# A nanobody against a colicin D immunity domain

The target is a colicin D immunity protein domain-containing protein: MNQEKVKRILLGQIREYLDGEITKEEYEAMAEPFYSQYCHLIIETSFYKIFSETIPDCCIINVDEPGNEIEKERDFRKILTETYIRLKEVL

The binder is a nanobody (VHH) that starts as: DVQLQASGGGSVQAGGSLRLSCVASQNVDDFVILGWYRQVPGSQRERVALIQGDTTDYAGSVEGRFTISRDNAKNSIYLQMNNLKPEDSAVYYCRARLLDVYWGQGTQVTVSS

In silico complex, binder last:
């Protein structure tokens, strides 16, 4: 596992969710262990700064907040779409 | 250009076993996620099994009966299908994710009662 593979896998996991192939819950279950194990390989990169500012907090807030599930899913999807674009630019 | 070649389909009686293979044109460690999907005529393709690194996930209808695995030396993933049922009859496709998605050609599995 190297820095380039870690970035591509994190980006591809987001894309699987955005393409509708996996649910939000499946994305979180897949992505969290991977991120915890391998984030040390990317810690000095712009990719990490963008990812770590947004994705971990977004997952926690959206899951734990009470509210309309359709609106929460829409908000979660919007944030991941915007973050995906930023991550792809610095890949 | 990524190419996937699926094989190993055939006809078996209920309770039998088959092993599907999918050979990739590059190292399977390079992909984000690999998996197997299946389709019966008139229906959408459905997810059967996914593998990412050492993590696997299965559709509920096949859990405990099917096993996905990989062999990096052969650039391949496999689907071991045990205790096959007539409802498992379908065309099976392998799928791989890099930045884009790639599909293999289908391989027919037919399970008779």
């Amino acid at each position: 596992m190297n820095q380039e593979k870690v970035k591509r896998i994190l980006l591809g996991q987001i894309r699987e969710y955005l393409d509708g192939e996996i649910t939000k819950e499946e994305y979180e279950a897949m992505a969290e262990p991977f991120y915890s194990q391998y984030c040390h390989l990317i810690i000095e990169t712009s990719f990490y700064k963008i990812f770590s500012e947004t994705i971990p907090d977004c997952c926690i807030i959206n899951v734990d907040e009470p509210g309309n599930e359709i609106e929460k899913e829409r908000d979660f999807r919007k944030i991941l779409t915007e973050t995906y674009i930023r991550l792809k630019e610095v890949l | 250009d990524v190419q996937l070649q699926a094989s190993g389909g055939g006809s078996v009686q209920a309770g039998g076993s088959l092993r599907l293979s999918c050979v990739a044109s590059q190292n399977v460690d390079d992909f984000v996620i690999l998996g197997w999907y299946r389709q019966v005529p008139g229906s959408q393709r459905e997810r059967v099994a996914l593998i990412q690194g050492d993590t696997t996930d299965y559709a509920g209808s096949v859990e405990g009966r099917f096993t996905i695995s990989r062999d990096n030396a052969k650039n391949s993933i496999y689907l071991q299908m045990n205790n096959l049922k007539p409802e498992d009859s379908a065309v099976y496709y392998c799928r791989a994710r890099l930045l884009d998605v790639y599909w293999g050609q289908g391989t027919q599995v037919t399970v008779s009662s």

The site is mostly helical. One stretch of the target runs from K5 through G12 and Q13 to R15, E16 and D19, a loop carries E21 and I22, and a further stretch presents E26, A29, M30, P33 and F34. The binder meets it with its three variable loops, CDR1, CDR2 and CDR3, and with framework residues Y37 and R47. Numbering is sequential along each chain, with no antibody scheme.

All structures and effects here come from comparing computed models, and none is measured. Each design is made from, and compared with, the parent sequence, meaning the best one so far.

## The CDR3 arginines

Binder R95 forms a salt bridge with target E16 and rests against E21. Binder R97 bridges to target E16 and D19 while lying along the like-charged R15. Do R95H and R97Q together make a weaker binder? Yes, it is predicted to be far weaker, and the parent stays. The nanobody finds no reliable placement on the target. Both replacements are shorter and largely uncharged, so they probably leave the acidic patch without a partner, though their separate effects are unknown.

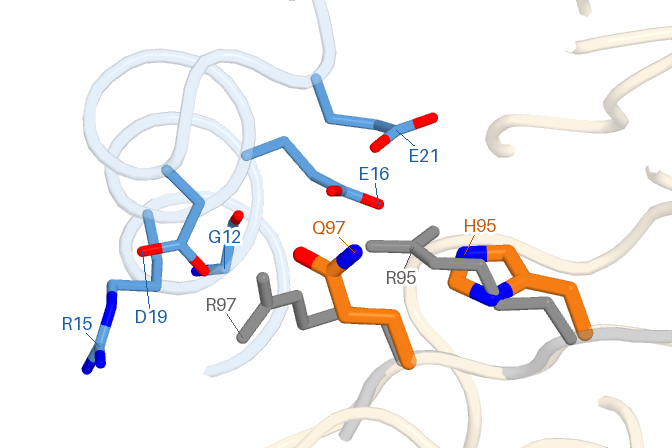
R95H and R97Q laid onto the parent's pose near target E16, D19 and E21, with old side chains gray, new ones orange and target residues blue. The close-ups each come from a single predicted structure, whose polar contacts are dashed; the discussion ignores those that don't recur across predictions.

Briefly, what does R97N alone do, at the position that pairs with target E16 and D19? It greatly impairs predicted binding and is dropped. Again the model cannot settle on a complex. Asparagine lacks arginine's reach and charge, which suggests that these salt bridges outweigh any repulsion from target R15.

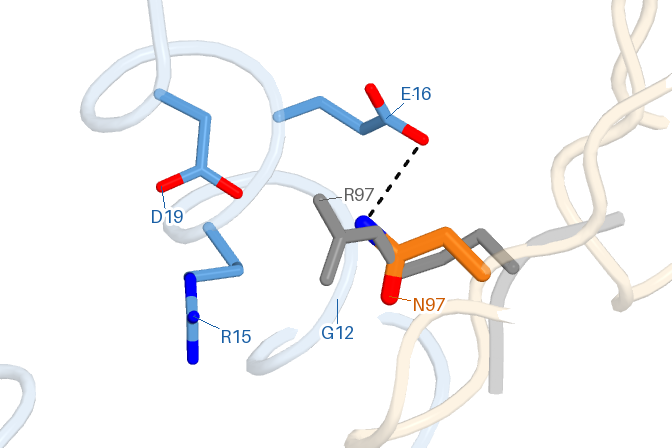
R97N near target G12, R15, E16 and D19.

## CDR2 and the neighbouring loops

Binder G53, in CDR2, has no lasting contact with the target. Is binding lower or higher after G53V? It is predicted to be higher, and this design becomes the parent. The valine sits against target F34, and the salt bridge to target K5 passes from binder D30 to D29. Covering an aromatic ring with a small nonpolar side chain is a plausible source of the gain.

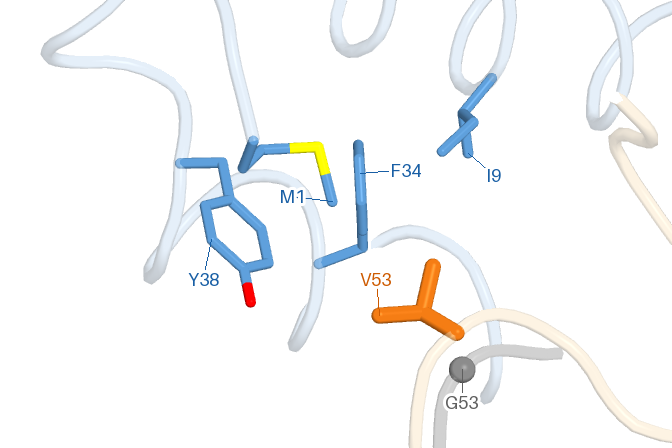
G53V near target I9, F34 and Y38.

Binder Q52 now hydrogen-bonds to target Q13 and lies against Q13 and M30, while R95 still pairs with target E16. Would a colleague be right to expect poorer binding from Q52N with R95H? Yes, the prediction is far poorer, and neither mutation is kept. No trustworthy pose emerges. The loss of the R95 salt bridge is a likely cause, but the shorter amide at 52 may contribute.

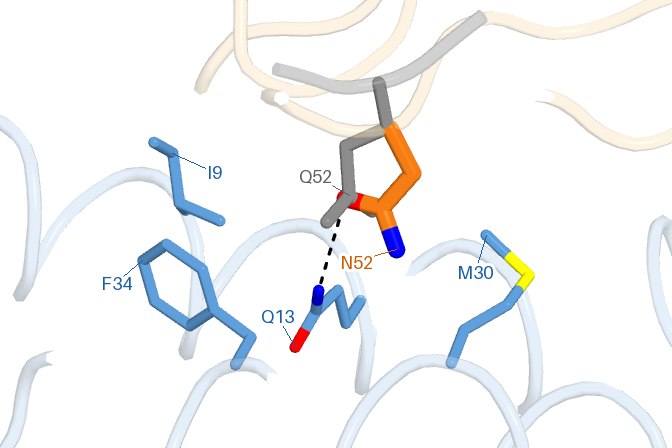
Q52N near target Q13, M30 and F34.

Binder V32, in CDR1, touches target I9 and G12, R95 pairs with E16, and L99 only grazes R15 and Y84. Is binding lost with V32P, R95Q and L99V? Yes, predicted binding declines steeply, and the parent stays. The model cannot place this design with confidence. Proline may distort CDR1 and glutamine cannot form a salt bridge, but the effects cannot be separated.

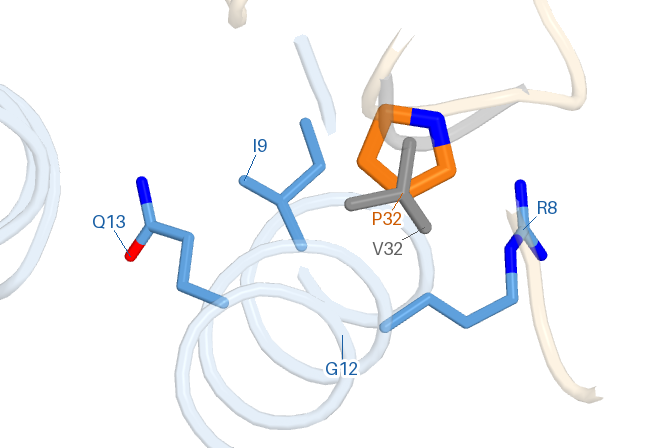
V32P laid onto the parent's pose near target I9, G12 and Q13.

Binder F31 makes no regular contact, I33 lies against target E16 and M30, and D57 sits close to the like-charged target E26. How would you characterise the outcome of F31L, I33S and D57F? Predicted binding improves, and all three enter the parent sequence. L31 stays out of contact, S33 hydrogen-bonds to E16, and F57 spreads over E26, A29 and M30. Binder T55 also meets M30, while V32 leaves target I9. Giving E16 a polar partner and replacing a repelled charge with a ring both make chemical sense, although neither is tested alone.

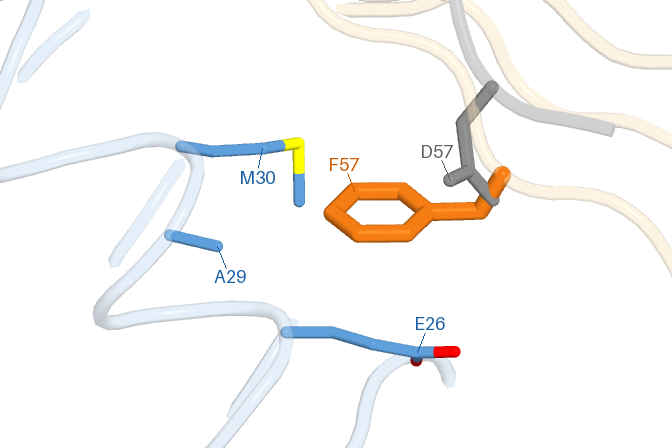
D57F near target E26, A29 and M30.

Binder Q52 still contacts target Q13 and M30, and L98 just brushes R8. Do Q52T and L98T weaken the binder? No, it is expected to bind more strongly, and both are carried forward. T52 keeps the M30 contact without the Q13 hydrogen bond, and T98 lightly touches target G12. Binder D30, V32 and D54 gain contacts with target K5, Q13 and P33 respectively, while V32 leaves R8 and T55 leaves M30. The smaller side chains may let the loops settle more comfortably.

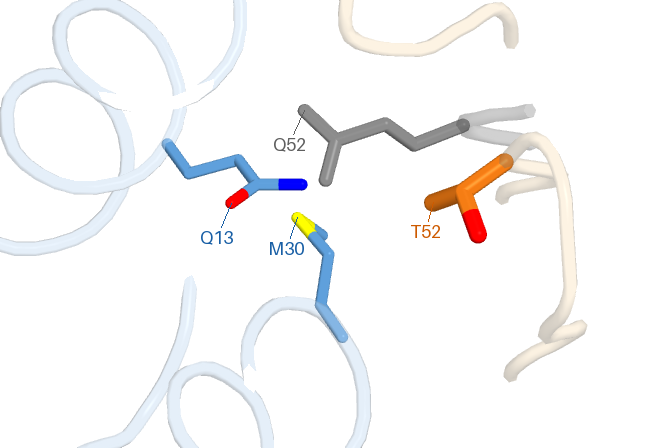
Q52T near target Q13 and M30.

## The centre and rim of the interface

Binder S33 hydrogen-bonds to target E16, T98 skims G12, and L99 rests on L11. In short, what do S33A, T98Q and L99V do? They severely impair modelled binding and are discarded. A33 hardly reaches E16, Q98 has no persistent contact, and V99 merely brushes target R15. Binder D54 loses target P33, and T55 loses its hydrogen bond to the A29 backbone. Removing both the serine hydroxyl and the leucine's reach probably loosens the fit.

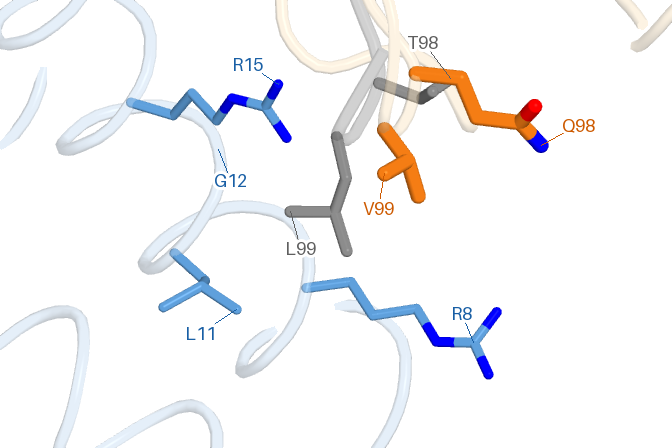
T98Q and L99V near target R8, L11, G12 and R15.

Binder T55 hydrogen-bonds to the backbone of target A29, and D100 has no regular target partner. Is binding lower or higher after T55I and D100E? Neither: it is predicted to be essentially the same, so the parent stays. I55 lies against A29 and M30, and E100 remains out of contact. Nonpolar contact seems to make up for the missing hydrogen bond.

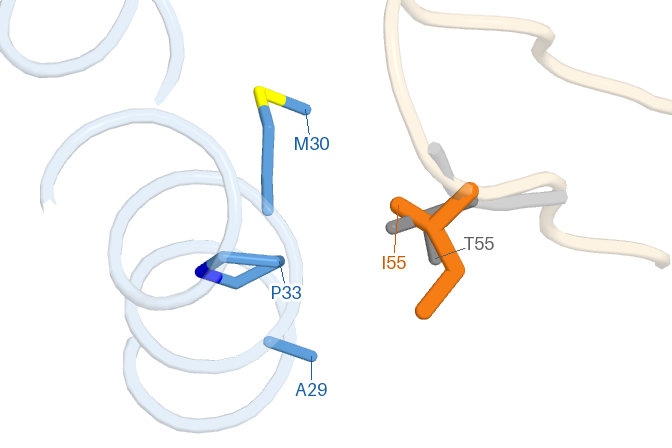
T55I near target A29, M30 and P33.

Binder D30 forms a salt bridge with target K5, T52 touches M30, and R97 bridges to E16 and D19. Is it true that D30E, T52F and R97N give poorer binding than the parent? Yes, far poorer in the prediction, and none is kept. The pose shifts, leaving E30 only a glancing contact with target R8. F52 lies across G12, Q13, E16 and M30, and N97 hydrogen-bonds to E16 without reaching D19. Binder D29 gains a backbone hydrogen bond to K5, but V32, D54 and T55 lose contacts. R97N is very damaging alone in an earlier parent, so it may be enough to explain this.

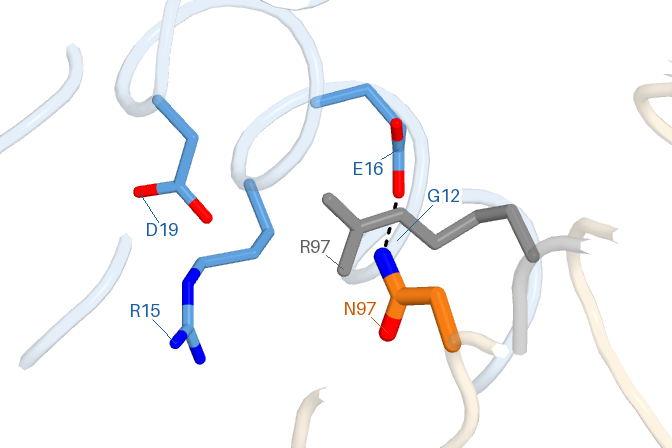
R97N near target G12, R15, E16 and D19.

Binder S33 sits in the middle of the site, hydrogen-bonded to target E16. Is binding lost with S33Y? Yes, it is predicted to fall sharply, and serine stays. The model offers no dependable arrangement of the two proteins. Tyrosine keeps a hydroxyl, but its ring is probably too large for a space that accepts serine or the original isoleucine.

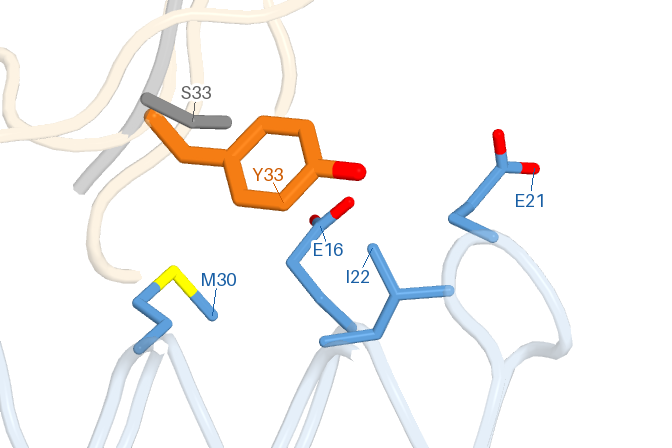
S33Y near target E16, E21, I22 and M30.

Binder D100 makes no sustained contact with the target. How is D100E best characterised on its own? Predicted binding is about unchanged, and the parent is retained. E100 finds no partner either, as expected for a conservative change outside the contact surface. This also suggests that T55I is close to neutral in the earlier pair.

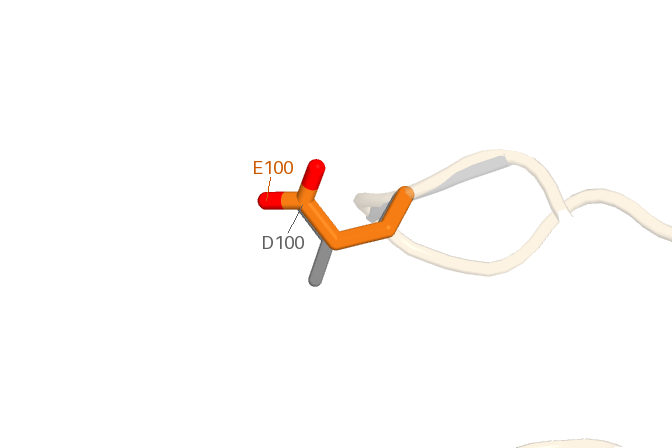
D100E, with no target residue close enough to be drawn.

## The surfaces around target G12, E16 and M30

Binder L50 lightly touches target E16, I22 and M30, T52 rests on M30, and T55 bonds to the A29 backbone. Do L50Y, T52F and T55F make the binder weaker? Yes, it is modelled as weaker, and the design is set aside. Y50 hydrogen-bonds to E16 and meets I22, F52 contacts I9, Q13, M30 and F34, and F55 lies on M30. Binder D29 and V53 gain contacts with target K5 and I9 respectively, while D30, V32 and D54 lose their packing on K5, Q13 and P33. The added rings may displace the loops from a better fit.

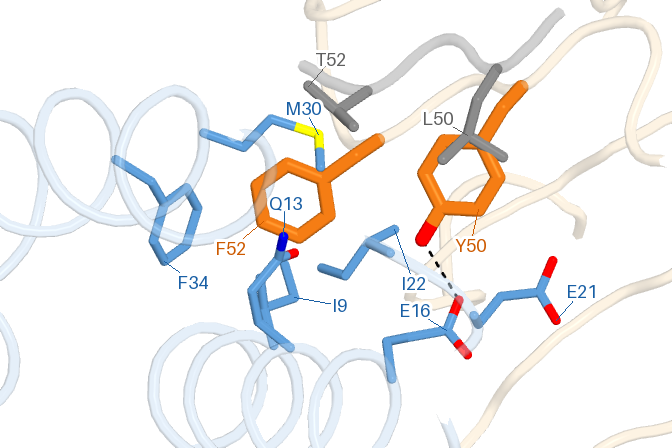
L50Y and T52F near target Q13, E16, I22, M30 and F34.

Binder D30 pairs with target K5, T55 with the A29 backbone, and R97 with E16 and D19. Briefly, what follows from D30N, T55M and R97F? Predicted binding is impaired, and the parent stays. N30 only skims K5 and R8, M55 touches M30, and F97 lies along G12, R15 and E16. Binder V32, D54 and F57 lose target Q13, P33 and A29 respectively. The new packing probably fails to repay the lost salt bridges. The contacts do not explain why the drop is milder than in the other designs replacing R97.

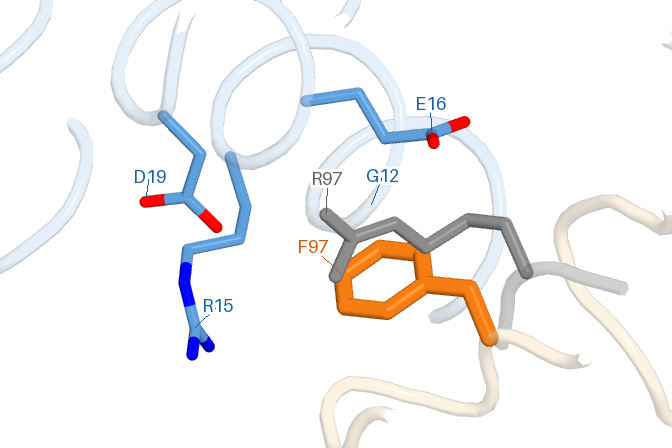
R97F near target G12, R15, E16 and D19.

Binder V32 sits against target G12 and Q13. Is binding lower or higher after V32I? It is predicted to be much lower, so valine stays. I32 keeps both contacts and adds target I9, and binder D29 gains a salt bridge with K5. These contacts do not account for the loss. One possibility is that the close approach to the helix at G12 leaves no room for an extra methylene group.

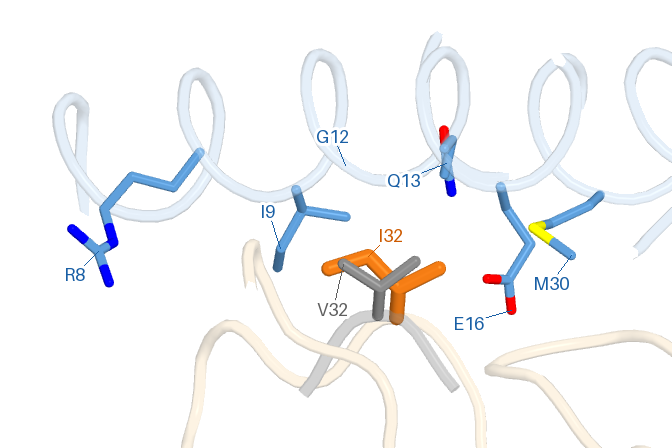
V32I near target I9, G12 and Q13.

Binder R97 lies beside target R15 and bridges to E16 and D19. Would a colleague be correct that R97Y binds more poorly? Yes, computed binding is far poorer, and arginine is retained. Y97 touches R15, E16 and E21, and hydrogen-bonds to D19 and the E16 backbone. Binder L99 and V101 gain contacts with target R15 and E21, but framework Y37 loses its hold on E21 and D30 no longer packs against K5. Neutral hydrogen bonds appear to be a poor substitute for a positive charge here.

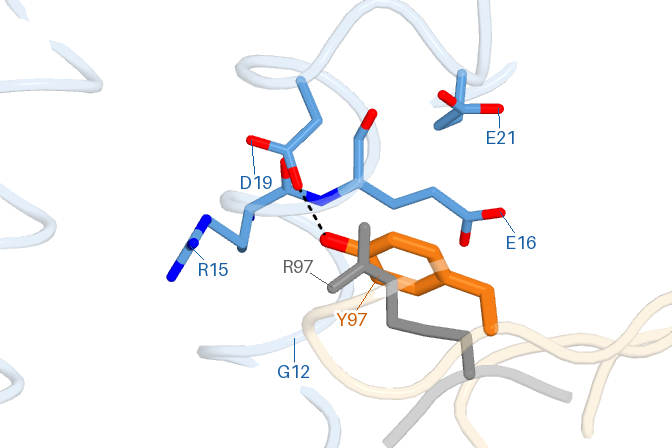
R97Y near target R15, E16, D19 and E21.

Binder V32 contacts target G12 and Q13, D54 rests on P33, and L99 on L11. Is binding lost with V32I, D54Q and L99F? Yes, predicted binding drops heavily, and all three are dropped. The placement of the nanobody becomes uncertain. V32I is very costly alone, so little can be inferred about the other two.

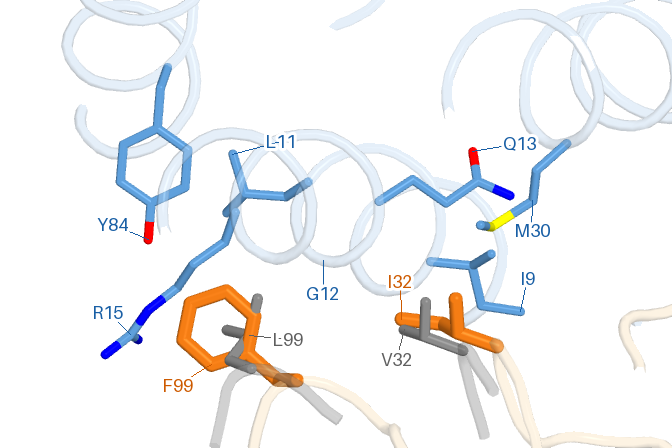
V32I and L99F near target L11, G12, Q13 and R15.

Binder D30 pairs with target K5, R95 contacts E16 and E21, and T98 grazes G12. How would you describe the outcome of D30Y, R95S and T98V? Predicted binding is greatly impaired, and the parent stands. Y30 hydrogen-bonds to target E4 and lies against E4, K5 and R8, S95 falls out of contact, and V98 still grazes G12. Binder D100 gains a salt bridge with target R15, but R97 loses its own with E16. With neither arginine now paired to E16, the centre of the interface is probably weakened.

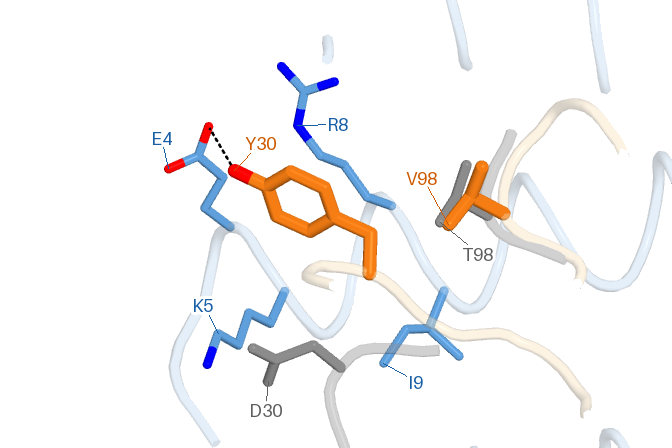
D30Y and T98V near target E4, K5, R8 and I9.

## What this target wants from a binder

The best design carries F31L, I33S, Q52T, G53V, D57F and L98T: DVQLQASGGGSVQAGGSLRLSCVASQNVDDLVSLGWYRQVPGSQRERVALITVDTTFYAGSVEGRFTISRDNAKNSIYLQMNNLKPEDSAVYYCRARTLDVYWGQGTQVTVSS

It is predicted to bind far better than the starting nanobody, with a confidently modelled interface.

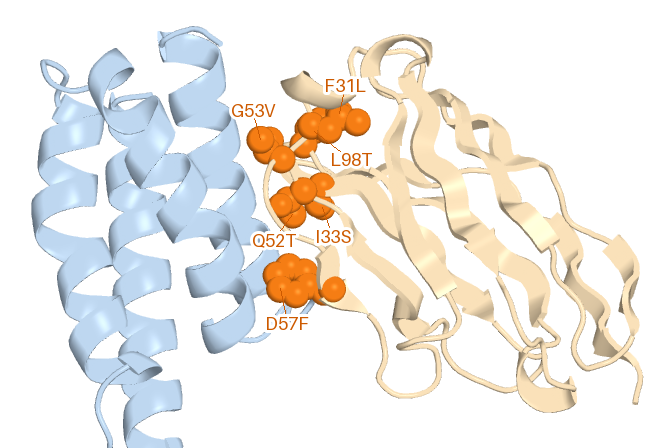
The final complex, with the target pale blue, the binder pale orange and side chains that differ from the start as orange spheres.

The predictions favor long, positive side chains at binder positions 95 and 97, facing target E16, D19 and E21. The evidence is direct for R97, while R95 is only ever changed alongside other residues. Framework Y37 and R47 support this region through target E21 and E26, and D30 pairs with K5 at the edge.

In the centre, the models favor compact residues: valine at binder position 32 against target G12 and Q13, serine at 33 beside E16, and threonine at 52 on M30. Toward the rim they favor nonpolar cover, with binder F57 over target E26, A29 and M30, and L99 on L11, though neither is tested alone. Valine at 53 helps when introduced, although its contact with target F34 is not a steady feature of the final model. Binder position 55 accepts threonine or isoleucine, and 100 accepts either acid.

The predictions argue against neutralising the CDR3 arginines, enlarging V32, placing tyrosine at 33 or crowding CDR2 with several rings at once. Added contacts alone are a poor guide on this target, since several designs gain them while losing predicted binding.